Researcher: The target is a putative acetyltransferase from Hyphomicrobiales.

Target sequence: MYDIRHAEPSDHTAIVHLWHQGWHDAHAQLVPEGVLEYRTLECFWKWLQDSDDKLWVAVDNDVLGFVTTNGEELMKLYVLAKARGTGTAKALLQHGESQIRNNGFSEAKVFCIAGNSRAENFYLREGWVLNRTFQDQLWVPETATRNFAARTRCYRKNLISISMAES

Starting antibody Fv, with VH and VL each numbered sequentially: VH: QVQLQESGPGLVKPSETLSLTCSVSGGSISDAYLTWIRQPPGKGLEWVGYIFNSGGKVYNPSLKSRITISVAPSKNHFSLELTSMTAADTAVYYCARSTYISGTIHSYWGQGTLVTVSS VL: DIVMTQSPVSLPVTPGEPASISCNSSQSLLVSDGNALLDWYLQKPGQSPKLMIYLASQRTFGVPDRFSGSGSGTDFTLKISRVEAEDVGVYYCMQLVKPPYTFGPGTRVDIK

Modeller: All structures and outcomes here come from computed predictions, not from measurements.

Researcher: The first candidate changes VH Gly56 to Ser, in CDR-H2. Is it predicted to be a stronger binder?

Modeller: No, a far weaker one. Gly56 only grazes the target's Leu36, and with serine there is no reliable pose to examine. This binding arrangement may leave little room for a side chain, but the contacts cannot establish that.

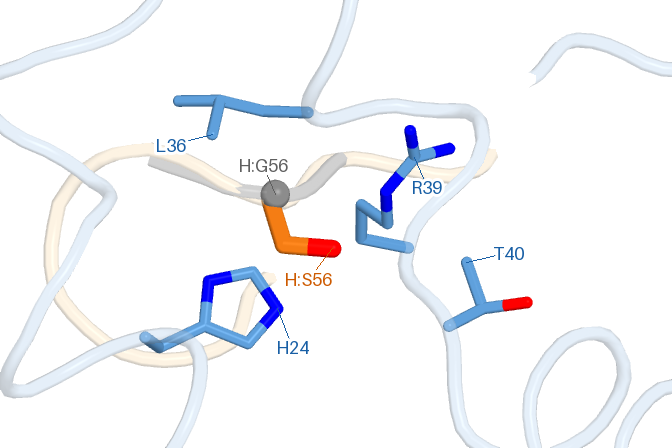
VH Gly56 to Ser, overlaid on the starting pose near the target's His24, Leu36, Arg39 and Thr40, with the old residue gray, the new one orange and the target blue. Here and below, any dashes link polar atoms that lie close in one sampled model; some don't hold up in repeat predictions, and the text doesn't count them.

Researcher: What would you anticipate from VH Phe52 to Tyr, in the same loop?

Modeller: Essentially no change in predicted binding. Phe52 rests against the target's helical His20 and His24. Tyrosine keeps both contacts and adds packing and a hydrogen bond with Gln21. The shared ring probably does the useful work, and the starting design remains the current lead.

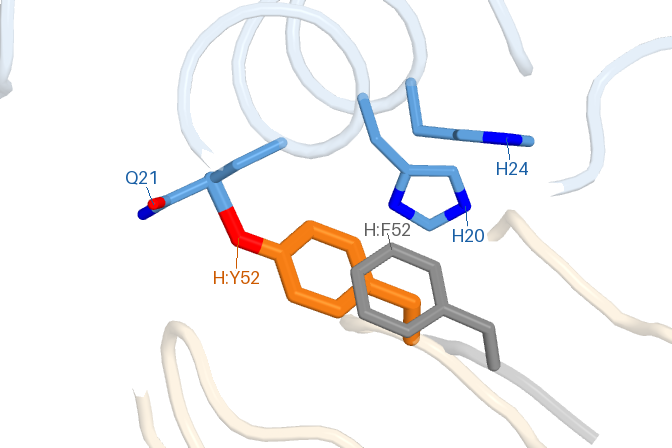
VH Phe52 to Tyr, with the target's His20, Gln21 and His24.

Researcher: After VH Tyr33 to Val, in CDR-H1, does the binder attach better?

Modeller: Yes, far better in the prediction. Tyr33 lies against the target's His20 and Leu41, hydrogen bonding to His20 and the Leu41 backbone. Valine merely brushes His20 and Gln21, but the pose shifts. The VH Ala32 backbone now bonds to Gln21, VH Tyr50 bonds to His20, and VH Phe52 settles against Gln21. Meanwhile VH Asp31 lets go of Gln21, and VL Ser32 loses its bond to His12.

I infer that the bulky tyrosine, despite its contacts, holds the antibody out of a better fit. This candidate becomes the current lead.

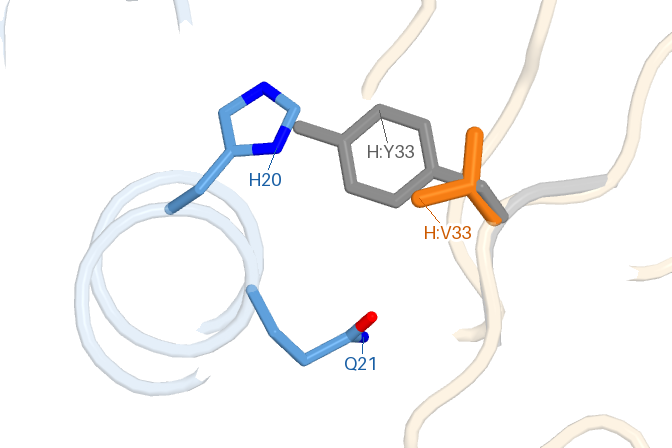
VH Tyr33 to Val, with the old binder overlaid on the new pose beside the target's His20 and Gln21.

Researcher: Should VH Ser102 to Pro, in CDR-H3, be avoided?

Modeller: Yes, predicted binding drops sharply. Ser102 hydrogen bonds through both side chain and backbone to Asp62, in a target loop. Proline still touches Asp62, but has neither a hydroxyl nor a backbone NH to offer the carboxylate. Losing those donors is a likely cause, and proline may also constrain the loop.

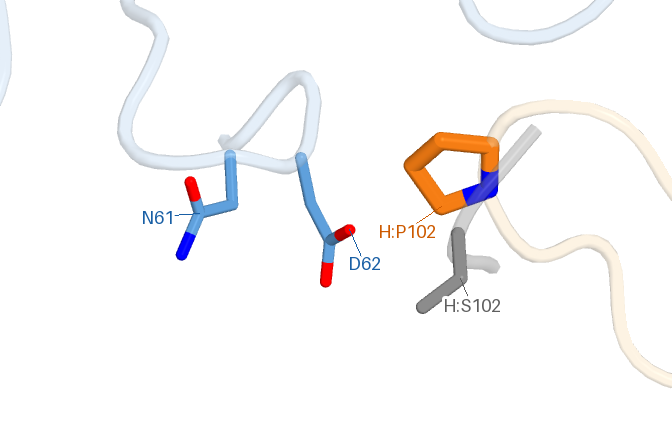
VH Ser102 to Pro, with the target's Asn61 and Asp62.

Researcher: Does VH Ser30 to His, in CDR-H1, make a stronger binder?

Modeller: No, it is predicted to be weaker. Ser30 just reaches the target's Ala81, and histidine finds no lasting partner. So small a change in contact does not explain the decline.

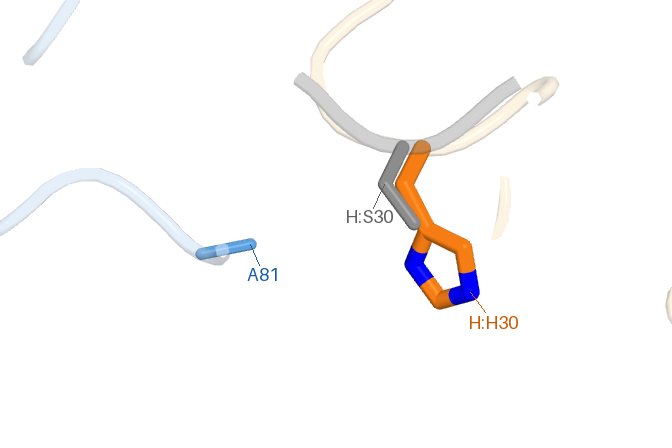
VH Ser30 to His, with the target's Ala81.

Researcher: What do you expect from VH Ile101 to Glu, in CDR-H3?

Modeller: About the same predicted binding as the current lead. Ile101 leans on the target's Asp62, whereas glutamate makes no consistent contact. A hydrophobic side chain against an acidic one probably contributes little, leaving little to lose.

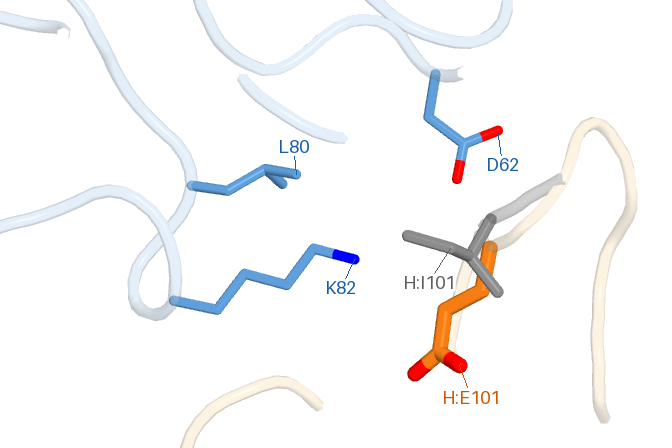
VH Ile101 to Glu, with the target's Asp62, Leu80 and Lys82.

Researcher: And does it attach better with VH Ile101 to Tyr?

Modeller: No, about as before in the model. Tyrosine only skims Asp62, in place of isoleucine's closer packing. With aliphatic, acidic and aromatic side chains faring alike, this position seems permissive. The current lead keeps Ile101.

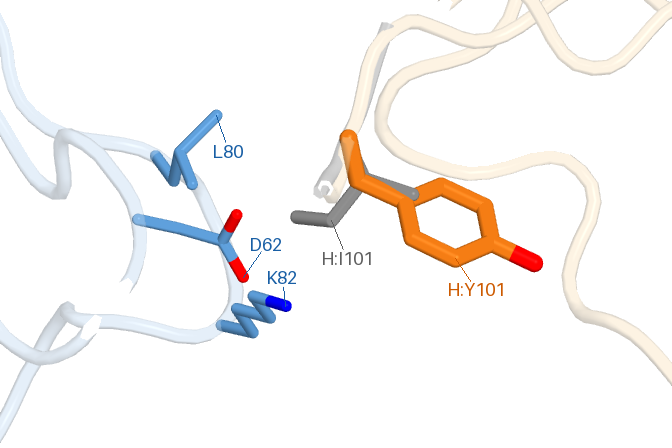
VH Ile101 to Tyr, with the target's Asp62, Leu80 and Lys82.

Researcher: Is VH Phe52 to Ala a mutation to avoid?

Modeller: Yes, predicted binding falls steeply. In the current lead, the CDR-H2 ring covers the target's His20, Gln21 and His24. With alanine, no dependable pose emerges. Since tyrosine is tolerated in the starting design, I infer that this helix face needs a broad side chain, which a methyl group cannot replace.

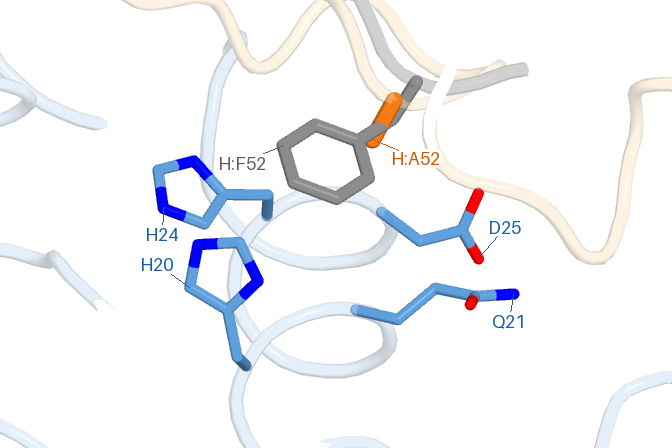
VH Phe52 to Ala, with the target's His20, Gln21, His24 and Asp25.

Researcher: Is the candidate with VL Lys98 to Gln, in CDR-L3, a stronger binder?

Modeller: No, it is expected to bind about as well. Neither lysine nor glutamine holds a contact with the target, so the positive charge appears dispensable. Lys98 stays.

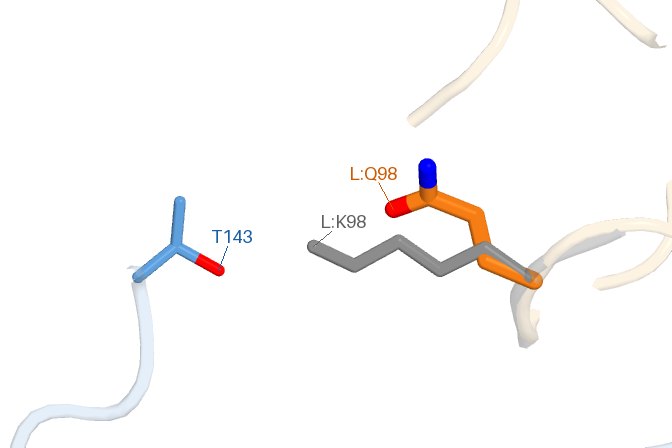
VL Lys98 to Gln, with the target's Thr143.

Researcher: What outcome would you anticipate for VH Tyr100 to Val, in CDR-H3?

Modeller: A decline in predicted binding. Tyr100 spans Thr13, Ala14 and His17 on a target helix, and valine reaches only the last two. VH Ile105 picks up Thr13 and VH Ser54 gains a hydrogen bond to Asp25, while VH Val58 loses Glu37. Those gains apparently cannot make up for the ring, which can lie along a full helical turn.

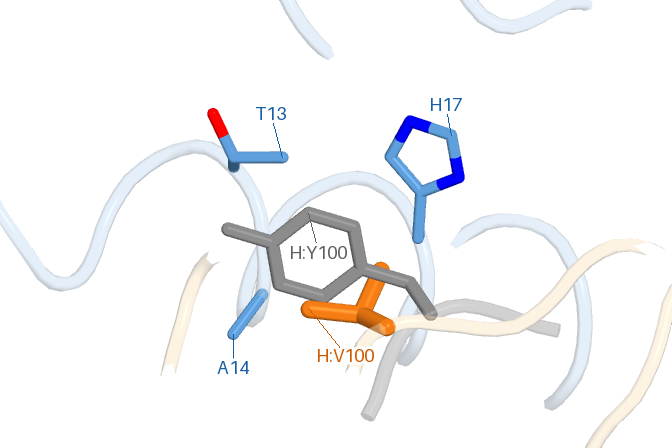
VH Tyr100 to Val, with the target's Thr13, Ala14 and His17.

Researcher: Does the binder attach better after VH Tyr50 to Trp, in CDR-H2?

Modeller: No, the prediction has it attaching far less well. Tyr50 hydrogen bonds to the target's His20, and tryptophan only presses against it. The missing hydroxyl, the bulkier ring or both could be responsible. Aromatic character alone does not seem to be enough.

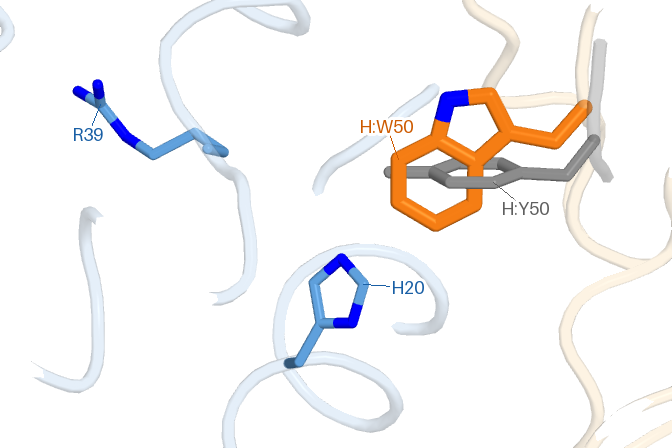
VH Tyr50 to Trp, with the target's His20 and Arg39.

Researcher: Now VH Gly56 to Ser is made in the current lead, which carries VH Val33. Should it be avoided?

Modeller: No, here it boosts predicted binding. In this pose Gly56 lightly touches the target's Ala28 and Gln29. Serine hydrogen bonds to His24 and nestles against His24 and Ala28, so a small polar side chain seems to suit the site.

The same mutation fares far worse in the starting design, and the backgrounds differ only at VH position 33. The shifted pose presumably brings serine within reach of a partner. This candidate becomes the current lead.

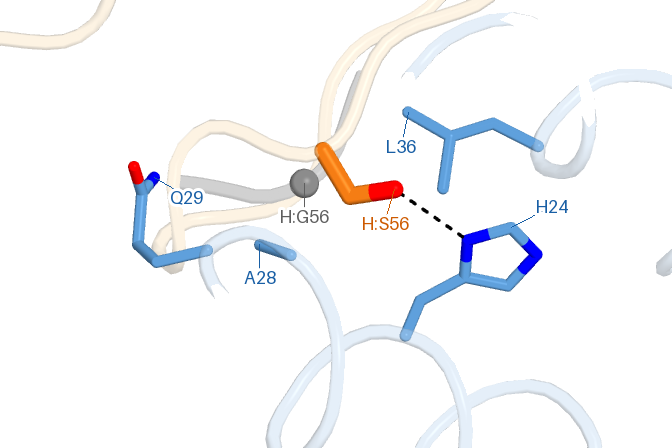
VH Gly56 to Ser, with the target's His24, Ala28, Gln29 and Leu36.

Researcher: Does VH Ser54 to Gly, also in CDR-H2, give a stronger binder?

Modeller: No, a much weaker one by prediction. Ser54 hydrogen bonds to the target's His24 backbone, sits against Asp25, and uses its own backbone to bond to Gln29. Glycine keeps only faint contact with Asp25, Ala28 and Gln29. An unfavorable approach of VH Asp31 to Asp25 also disappears, without rescuing the candidate. Serine probably anchors this loop where the target helix ends, and glycine's flexibility may add to the loss.

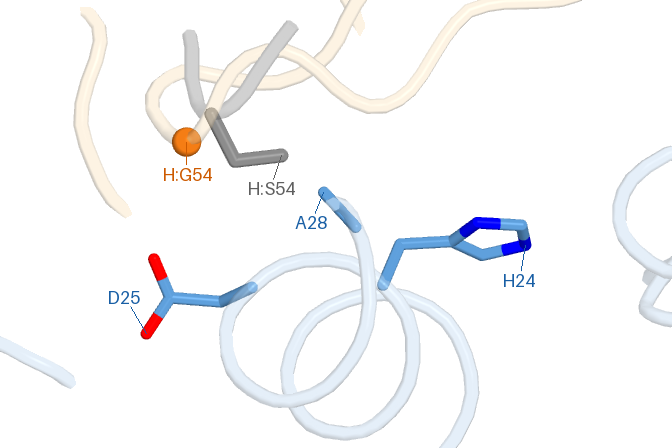
VH Ser54 to Gly, with the target's His24, Asp25 and Ala28.

Researcher: What would you expect of VL Val97 to Glu, in CDR-L3?

Modeller: A decline in modelled binding. Val97 rests on the target's helical Glu42. Glutamate keeps that contact but brings two negative charges together, so repulsion is the likely cost.

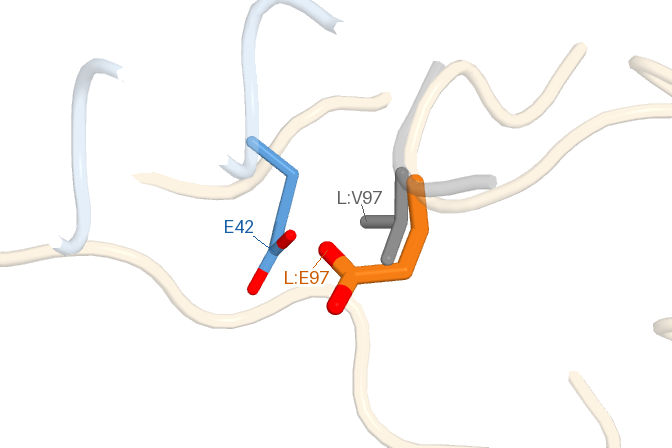
VL Val97 to Glu, with the target's Glu42.

Researcher: With VL Pro99 to Leu, in that same loop, does it attach better?

Modeller: No, predicted attachment is about as before. Pro99 meets the target's Thr40, while leucine meets Glu37 instead. VH Lys64 gains a salt bridge with Glu37, VH Tyr50 packs against His20, and VH Ser102 bonds to Asp62, but VH Val58 comes away from Leu36 and Glu37. The gains and losses seem to cancel, and Pro99 stays.

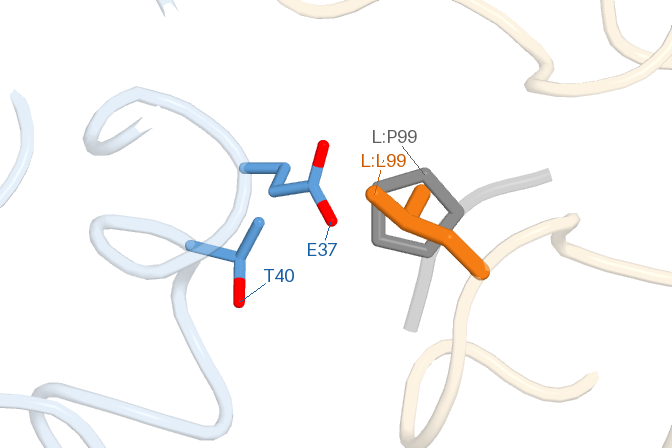
VL Pro99 to Leu, with the target's Glu37 and Thr40.

Researcher: Should VH Lys57 to Ser, in CDR-H2, be avoided?

Modeller: Yes, predicted binding drops. Lys57 forms a salt bridge with the target's helical Glu33. Serine, short and uncharged, only grazes Leu36. The lost charge pair is the most plausible explanation.

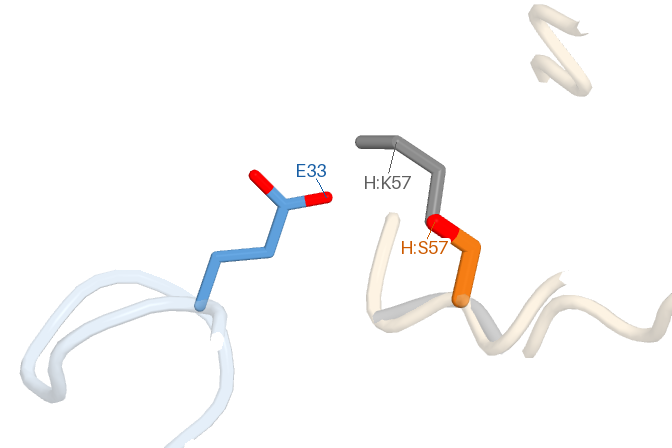
VH Lys57 to Ser, with the target's Glu33.

Researcher: Which design comes out best overall?

Modeller: The one carrying VH Tyr33 to Val and VH Gly56 to Ser. It is predicted to bind far better than the starting design, with a confidently modelled interface.

Final sequences: VH: QVQLQESGPGLVKPSETLSLTCSVSGGSISDAVLTWIRQPPGKGLEWVGYIFNSGSKVYNPSLKSRITISVAPSKNHFSLELTSMTAADTAVYYCARSTYISGTIHSYWGQGTLVTVSS VL: DIVMTQSPVSLPVTPGEPASISCNSSQSLLVSDGNALLDWYLQKPGQSPKLMIYLASQRTFGVPDRFSGSGSGTDFTLKISRVEAEDVGVYYCMQLVKPPYTFGPGTRVDIK

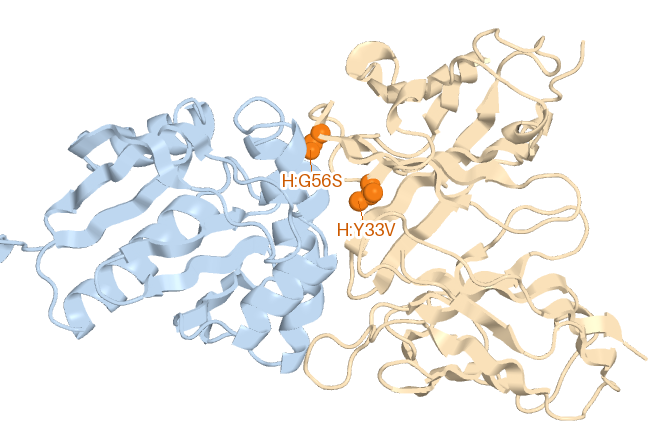
The whole final complex, with the target pale blue, the binder pale orange and the side chains that differ from the start as orange spheres.

Researcher: What does this target want from a binder?

Modeller: The predictions favor aromatic rings along its first helix: VH Phe52 over His20, Gln21 and His24, and VH Tyr100 over Thr13, Ala14 and His17. They favor the smaller valine over tyrosine at VH 33, with the VH Ala32 backbone bonding to Gln21. In that pose, serines at VH 54 and 56 supply hydrogen bonds around His24 and Gln29.

Near the target's acidic residues, they favor a positive charge at VH 57 for Glu33 and an uncharged side chain at VL 97 for Glu42. VH Val58 covers Leu36 and Glu37, while VL Val31, Leu37 and Leu55 surround Trp45 and VL Asp33 bonds to His12, although no candidate tests those positions. VH 101, VL 98 and VL 99 tolerate the substitutions tried.

The predictions argue against shrinking the rings at VH 52 and 100, stripping VH Ser54 or Lys57, or setting an acid against Glu42. They also disfavor histidine at VH 30, tryptophan at VH 50 and proline at VH 102, even though the original residues there are not among the final model's main contacts. Serine at VH 56 is favored only alongside Val33, so avoid judging it apart from the pose it sits in.